# Mutational analysis of a minibinder against a GbsR/MarR family regulator

The target is a GbsR/MarR family transcriptional regulator from *Streptomyces cyaneofuscatus*.

Target sequence: MGSLMERWGLPQATGRLFGYLLLRNKPVDLDTMTRELGRAKSGLSVAARQLEAWTLARRSTRPGSRRIDYETVGDLQHLLLVNNAHMRKFTETLSSGIPVAHGEARDRLASLADLFSGFVEQTEALVADWEARRTTS

Starting binder sequence: ESLIDKFIELLEKLAKKNPEFKKFLEKAREIEEEAEDDDEKNLASILLFNQMVREVENNPDMKNALLSL

The two are predicted to dock like this:
């Protein structure tokens, strides 16, 4: 699961961190990440913030601690559903921001809308297929 | 025809307008060539598309390229 993210979706360091957090399945601070992953703290901080921006990870603090912990928000299915909702909002905003499309540009807008709709639908189908596989086995 | 093929066509046009789209075009071509089955291709395409959308939202030049197609 983390290897697919690394291979296809995220910068290499960010994908490795996501896989690590999935395997840990517990909140982890940057100093612990640095020790266990053997990478510079600054690079891990950037990677952790990228995961947070993608809603793949969340940060928290504990009372009495100044250290920030990171953990995964959920699995890949959760990521896809959150991103799909975001993509719908982006599509709505983009469509409302192209009121002056004419002729050739209007045809390209229709093609763009078809593409965006295709990804939204494919994401939903993929999640539904994964849920069906879980319940049957 | 397929979503990845349509995405590649879009990215080819976008990369001509803004070179920052080249990295997405290169990855999309990799997905088409290297994915083993339709499930892997679909997942990888969705992830790449989402990454592009988020970068476009945060980059006015990329956003303008998309809107000016």

All structures and binding outcomes described here come from computation, not from experiment.

## 1. V53R and R54V

The starting design is the first template. In its third helix, V53 rests against target F90, while R54 lies against target W54 and hydrogen-bonds to N83. With V53R and R54V, predicted affinity falls, and the binder can no longer be placed reliably. Forcing a charge against the nonpolar F90 is a plausible cause, although the loss of R54 may also contribute.

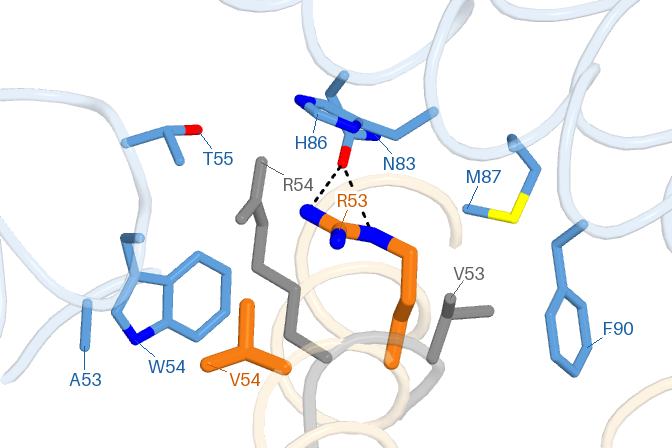
V53R and R54V near target W54, N83 and F90, with old side chains in gray, new ones in orange and target residues in blue. In every panel, a dashed line is a polar contact in that particular model; some don't hold up in repeat predictions, and the text doesn't count them.

## 2. L3F, I46L and R54K

Binder L3, in helix 1, meets target G118, F119 and Q122. In helix 3, I46 meets target Q122 and T123, and R54 engages target W54 and N83. The variant carrying L3F, I46L and R54K underperforms in silico and yields no dependable pose. Each mutation preserves hydrophobicity or charge, which suggests that side-chain shape matters at one or more of these sites.

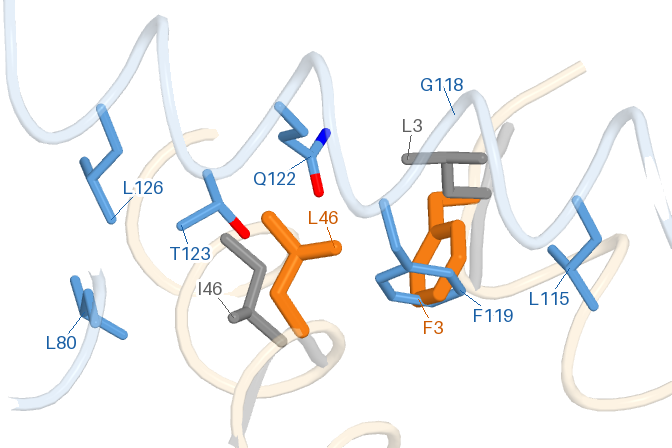
I46L and L3F, superimposed on the template's pose, beside target G118, F119, Q122 and T123.

## 3. L10F and L47G

L10F enlarges a helix 1 residue lying against target L112 and L115, and L47G removes a helix 3 side chain that contacts target M5. The modelled interface deteriorates, leaving the binding mode uncertain. Glycine may destabilize the helix, or phenylalanine may crowd the target leucines.

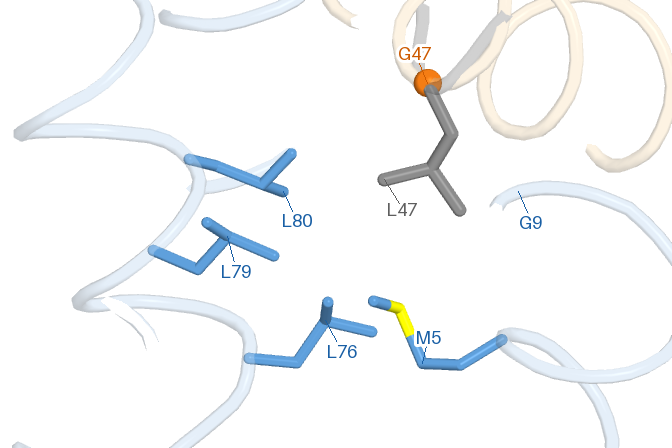
L47G, overlaid on the template's pose, with target M5, L76 and L80.

## 4. K23P and M52F

Neither binder K23 in helix 2 nor M52 in helix 3 has a persistent contact with the target. Mutated together as K23P and M52F, they give a variant that outperforms the starting design in silico and becomes the template. P23 remains out of contact, F52 grazes target F116, and binder L10 loses target L115. The new ring may extend the hydrophobic face, but these contacts do little to explain the gain.

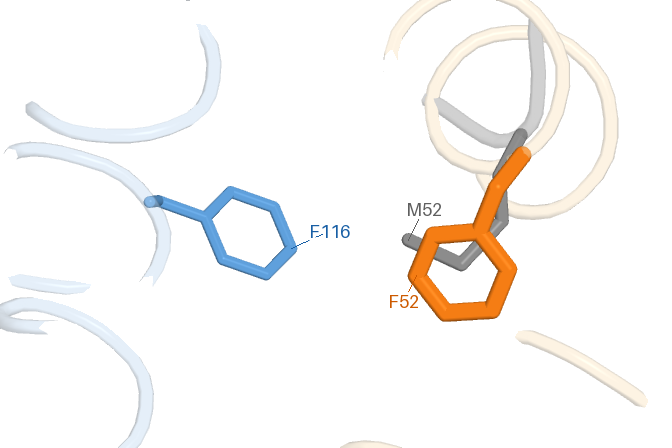
M52F beside target F116.

## 5. K6E, A44L and E57F

K6E reverses a charge at the edge of target L115, and A44L enlarges a residue set against target W8. E57F replaces a glutamate that hydrogen-bonds to target H86 and leans on F90. Predicted affinity falls. E6, L44 and F57 only brush target L115, W8 and H86, respectively, and binder E30 and E40 lose their hold on W8. The lost hydrogen bonds and looser fit at W8 probably outweigh new packing elsewhere.

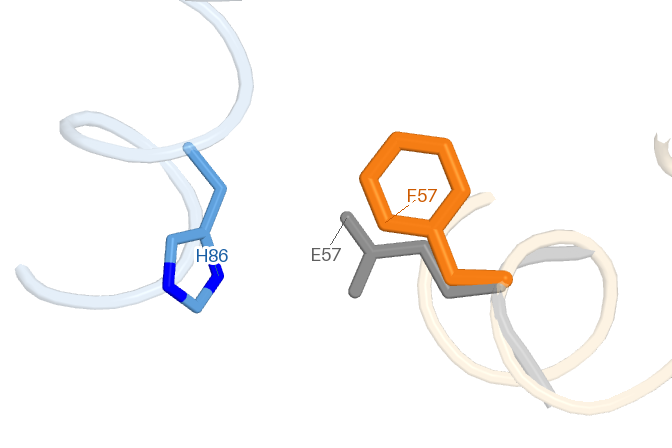
E57F near target H86, with the template superimposed on the new pose.

## 6. N50S, R54A and L69E

Binder N50 contacts target N83 and M87, R54 hydrogen-bonds to N83 and rests on target H86, and the terminal L69 forms a backbone hydrogen bond with target R108. After N50S, R54A and L69E, predicted affinity is essentially unchanged, so the template stays. S50 keeps only N83, A54 disengages, and E69 skims target E104, A105 and R108. The arginine at 54 appears dispensable, though new packing by binder L10 may mask a cost.

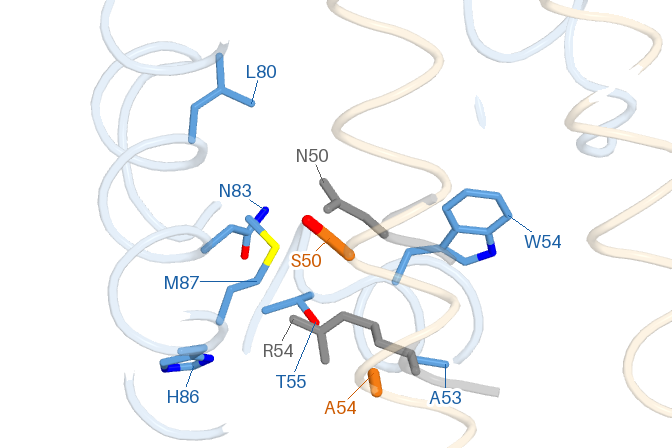
R54A and N50S with target N83, H86 and M87.

## 7. E30I, F49H and N50Q

This variant combines E30I, F49H and N50Q. In the template, E30 lies on target W8, F49 sits among target M87, F116 and F119, and N50 meets target N83 and M87. The modelled interface holds level, and the mutations are set aside. H49 keeps the same partners, while Q50 adds hydrogen bonds to target N83 and the L80 backbone. I30 merely grazes target R7, and binder V53 loses target F116, so gains and losses may cancel.

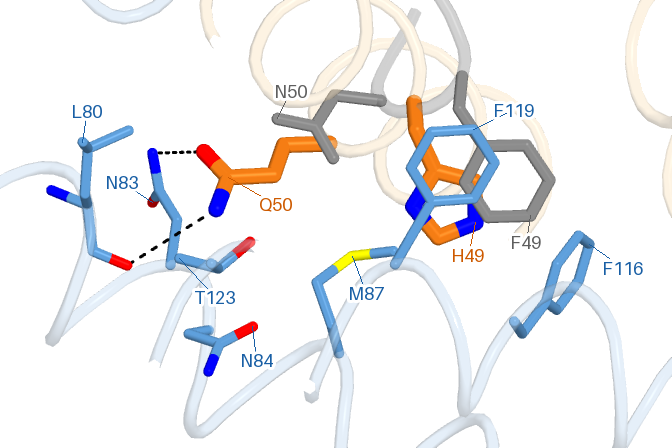
F49H and N50Q among target L80, N83, M87, F116 and F119.

## 8. K27R, A44M and N50Q

Binder K27, in helix 2, lightly touches target R7 and W8; A44 also meets W8, and N50 meets target N83 and M87. With K27R, A44M and N50Q, the modelled interface improves, and all three are carried forward.

In a shifted pose, R27 reaches target W54 and M44 stays on W8. Q50 lies against target L80, N83 and M87, again hydrogen-bonding to N83 and the L80 backbone. Glutamine's extra methylene plausibly supplies the reach, but N50Q brings no net gain in variant 7, so the accompanying mutations seem to matter.

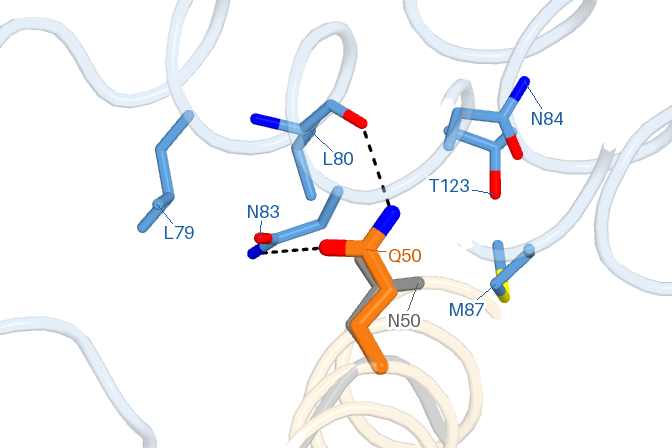
N50Q with target L80, N83 and M87, the template overlaid on the new pose.

## 9. E40L, L47Y and L67V

E40L, L47Y and L67V alter residues with only glancing contacts: E40 with target R7 and W8, L47 with target W54, L76 and L80, and L67 with target F90 and L94. The variant roughly matches the template in silico and is not retained. Y47 hydrogen-bonds to target T55, L40 brushes target G15, and V67 loses contact. A new hydrogen bond may bring little when it replaces bonds to water.

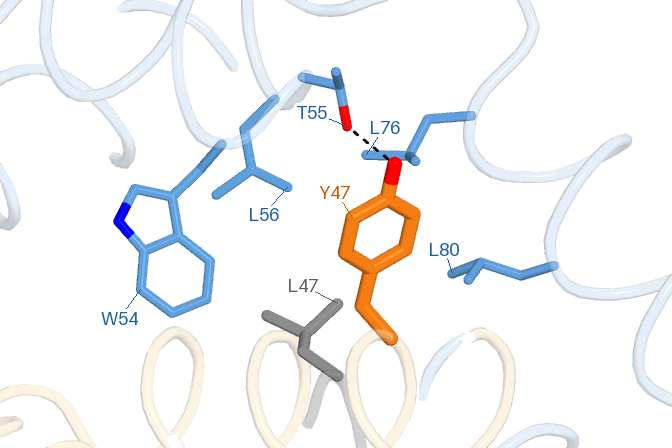
L47Y near target W54, T55, L76 and L80.

## 10. R27K and E57I

R27K restores lysine where arginine rests on target W54, and E57I replaces a glutamate now only skimming target H86 and F90. Predicted affinity hardly moves, and the template is kept. K27 settles against target W8, while I57 makes slight contact with F90. Either long, basic side chain seems acceptable at position 27, each finding a tryptophan to lie on.

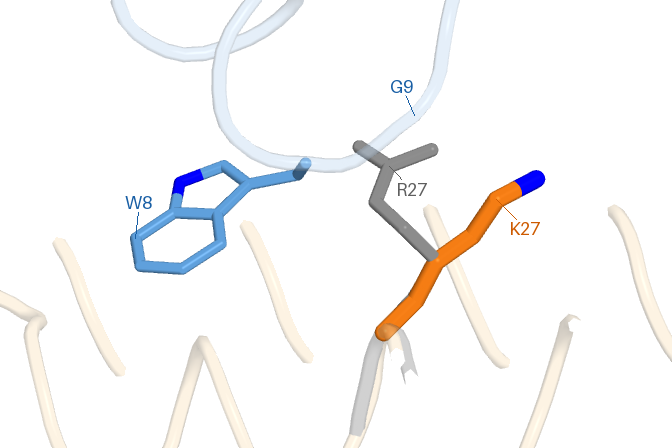
R27K beside target W8 and G9, with the template placed on the new pose.

## 11. I46Q and L66I

Binder I46 fits against target Q122, T123 and L126, and L66, in helix 4, spans target F90 and L112. With I46Q and L66I, predicted affinity falls sharply, and no reliable pose emerges. Glutamine may be too long for the site at 46, or isoleucine's branch near the backbone may spoil the fit at 66. The two effects cannot be separated.

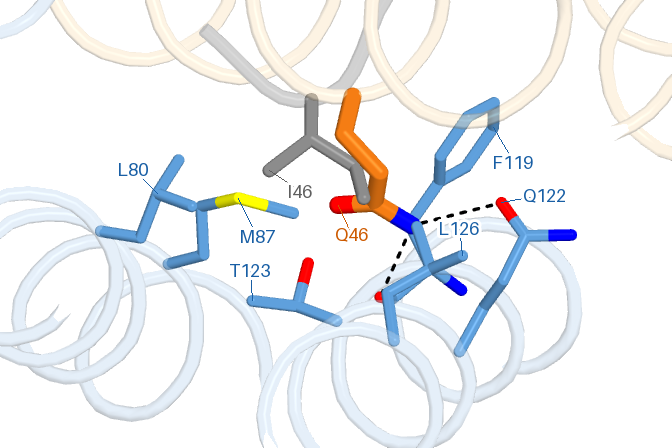
I46Q with target Q122, T123 and L126.

## 12. F7E, E40V and Q51H

F7E puts a charge where phenylalanine meets target F119. It comes with E40V, at the margin of target R7 and W8, and Q51H, at the margin of target A53 and T55. The modelled interface is about as good as before, and the template stands. The pose shifts, with E7 still against F119, V40 on target G19 and H51 free. New packing of binder K6 and L10 on target L115 may offset contacts lost by binder L3, S45 and F49.

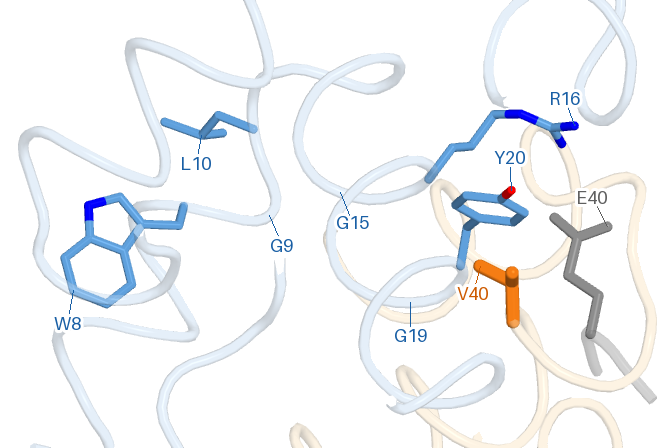
E40V near target W8, G15, R16 and G19.

## 13. L3F and L66Q

L3F enlarges the leucine beside target G118, F119 and Q122, while L66Q puts a polar group between target F90 and L112. The variant underperforms severely in silico and cannot be positioned with confidence. Burying an amide at a hydrophobic site is probably costly, though L3F, shared with variant 2, is also suspect.

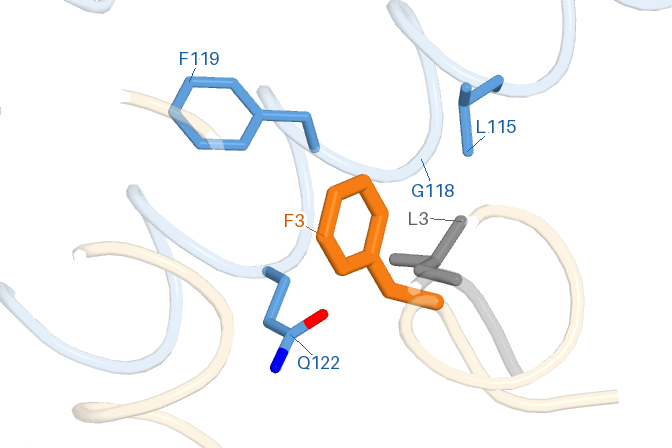
L3F with target L115, G118, F119 and Q122.

## 14. L3I, Q51S and L66F

Here L3I and L66F keep both sites hydrophobic, the first facing target G118, F119 and Q122 and the second target F90 and L112. Q51S shortens a residue that grazes target A53 and T55. The modelled interface deteriorates markedly.

I3 keeps its partners and adds target L115, and S51 is out of contact. F66 retains L112 but loses F90, and binder Q50 no longer nestles against target L80. Variants 11, 13 and 14 all replace L66 and all suffer large losses, which implicates this leucine without isolating it.

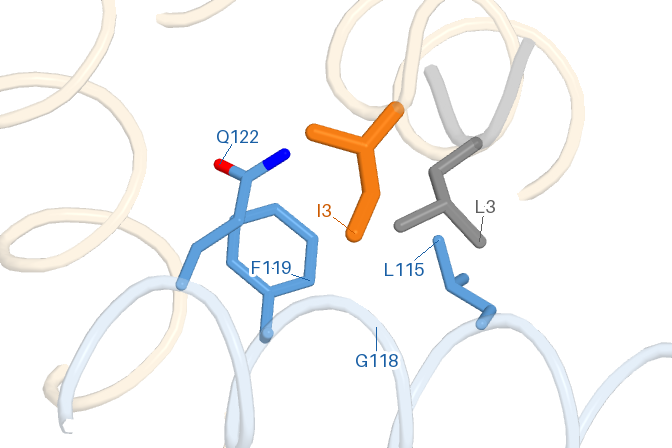
L3I beside target L115, G118, F119 and Q122.

## 15. S45V, L47M and R54F

Along binder helix 3, S45 contacts target F119, L47 skims target W54, L76 and L80, and R54 now only brushes target T55 and N83. Predicted affinity rises with S45V, L47M and R54F, making this variant the template. V45 lies against F119, M47 lightly touches target W8 and L80, and F54 has no lasting partner. Valine probably suits the aromatic surface better than a hydroxyl does, although the contacts change too little to assign credit.

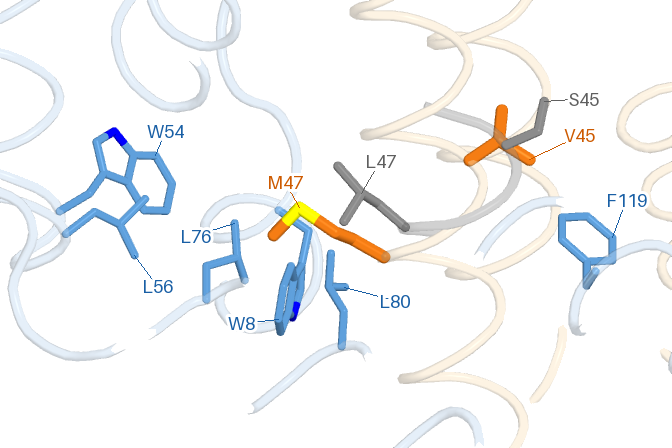
L47M and S45V with target W8, L80 and F119.

## 16. F49A and L69V

F49A removes the ring lodged among target M87, F116 and F119, and L69V changes the terminal residue, which has a backbone hydrogen bond with target R108. The variant outperforms the template in silico and replaces it.

A49 contacts only F119, and V69 just reaches R108. However, binder F7 and F52 now press against F116, and binder V53 against target F90. The bulky F49 may have held its neighbours away from the target, so that a smaller residue lets the whole face fit more closely.

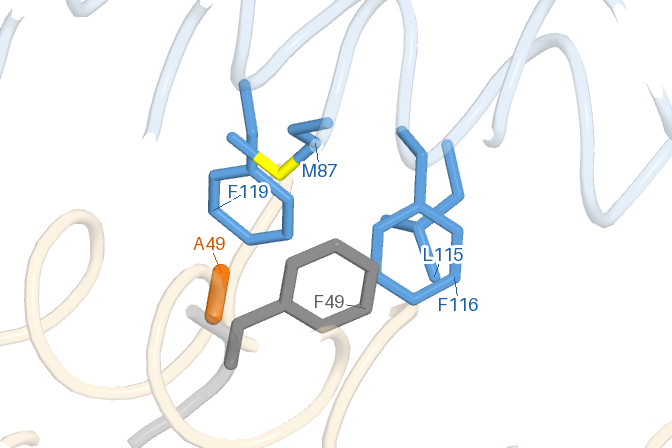
F49A among target M87, F116 and F119.

## 17. F7A, F24R and E34Q

Binder F7 now spans target F116 and F119. In helix 2, F24 has no stable target contact and E34 makes a backbone hydrogen bond with target R16. F7A, F24R and E34Q together make predicted affinity fall. The pose moves, A7 meets target L115 instead, R24 and Q34 are unengaged, and binder K17 approaches the like-charged target R108.

Lost aromatic packing is a likely cause. F7E is tolerated in variant 12, but the ring may matter more once F49 is gone. F24R could also disturb the binder's own fold.

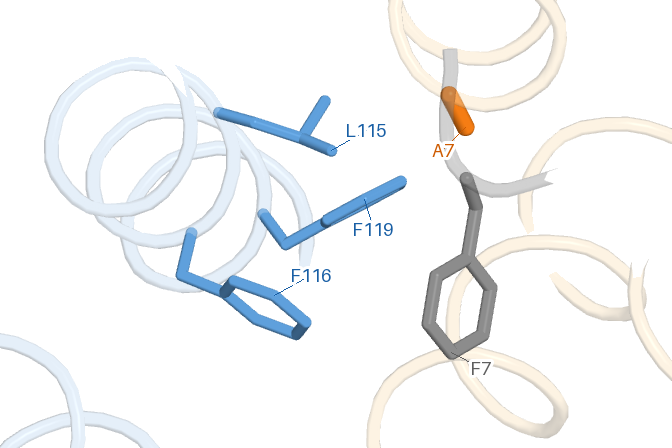
F7A near target L115, F116 and F119.

## 18. E36G, D39L and L48Y

E36G removes a loop carboxylate paired with target R16. D39L removes another in helix 3, which pairs with target R133 and rests on L23, while L48Y changes a residue without a regular target partner. The modelled interface deteriorates. G36 scarcely reaches R16, L39 lies against target L23 and L126, and Y48 stays uninvolved. Added hydrophobic contact apparently fails to repay the lost salt bridges.

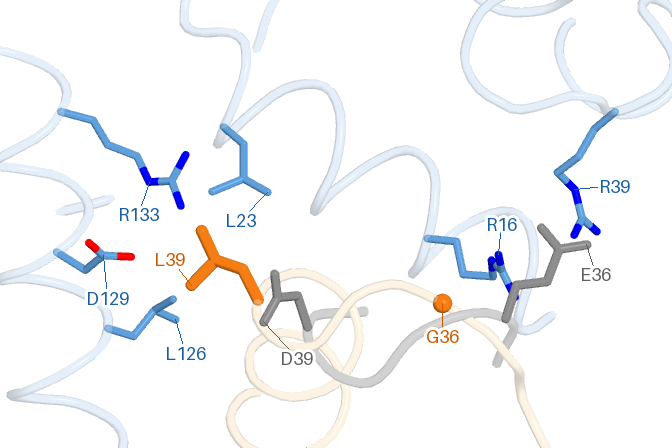
D39L and E36G with target R16, L23, L126 and R133.

## 19. K6R, N42K, I46T and E57T

In the template, K6 grazes target L115 and N42 grazes target Q122. I46 lies against target Q122, T123 and L126, and E57 against target F90. With K6R, N42K, I46T and E57T, predicted affinity rises, and the mutations are kept.

In the shifted pose, R6 forms a salt bridge with target D114 and rests on L115. K42 lies along Q122 and makes a backbone hydrogen bond with it. T46 hydrogen-bonds to Q122 while retaining T123 and L126, and T57 hydrogen-bonds to target H86 while contacting both H86 and F90. Binder Q50 also regains target M87 and bonds to T123.

Threonine keeps isoleucine's β-branch and adds a hydroxyl, which may explain why it suits position 46 when leucine and glutamine appear in poorer variants. No single mutation can be credited, however.

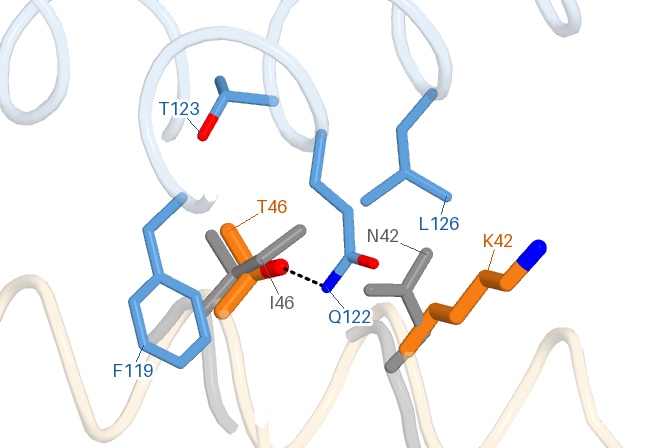
I46T and N42K beside target F119, Q122, T123 and L126.

## The final design and the target's preferences

Variant 19 is the best design overall, with a confidently modelled interface and a predicted affinity far above that of the start. It accumulates the mutations of variants 4, 8, 15, 16 and 19.

Final binder sequence: ESLIDRFIELLEKLAKKNPEFKPFLERAREIEEEAEDDDEKKLMVTMLAQQFVFEVTNNPDMKNALLSV

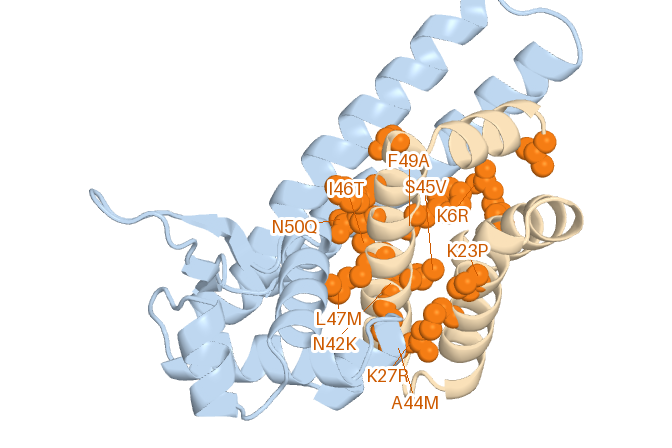
The final complex, with the target in pale blue, the binder in pale orange and side chains that differ from the start as orange spheres.

The predictions favor a hydrophobic face built on binder helix 3 and flanked by helices 1 and 4. Binder L3, F7, V45 and A49 surround target F119, while F7, L10, F52 and V53 cover target F116. Binder V53, V56 and L66 meet target F90, and L43 fits against target L76, L80 and W130. Fit seems to count for more than bulk, with a small residue preferred at 49, aromatics beside it at 7 and 52, and leucine at 66.

Around this core, the models favor polar residues that both pack and hydrogen-bond: lysine at 42 and threonine at 46 for target Q122, glutamine at 50 for target T123 and the L80 backbone, and threonine at 57 for target H86. Complementary charges complete the interface, pairing binder R6, D39 and E40 with target D114, R133 and R7, although position 40 tolerates substitution in an earlier template.

The predictions argue most strongly against replacing binder L66. They also disfavor phenylalanine at 3, arginine at 53, leucine or glutamine at 46, glycine at 47, alanine at 7 once 49 is small, and loss of the acidic residues at 36 and 39. Because every variant combines mutations, each of these preferences remains an inference.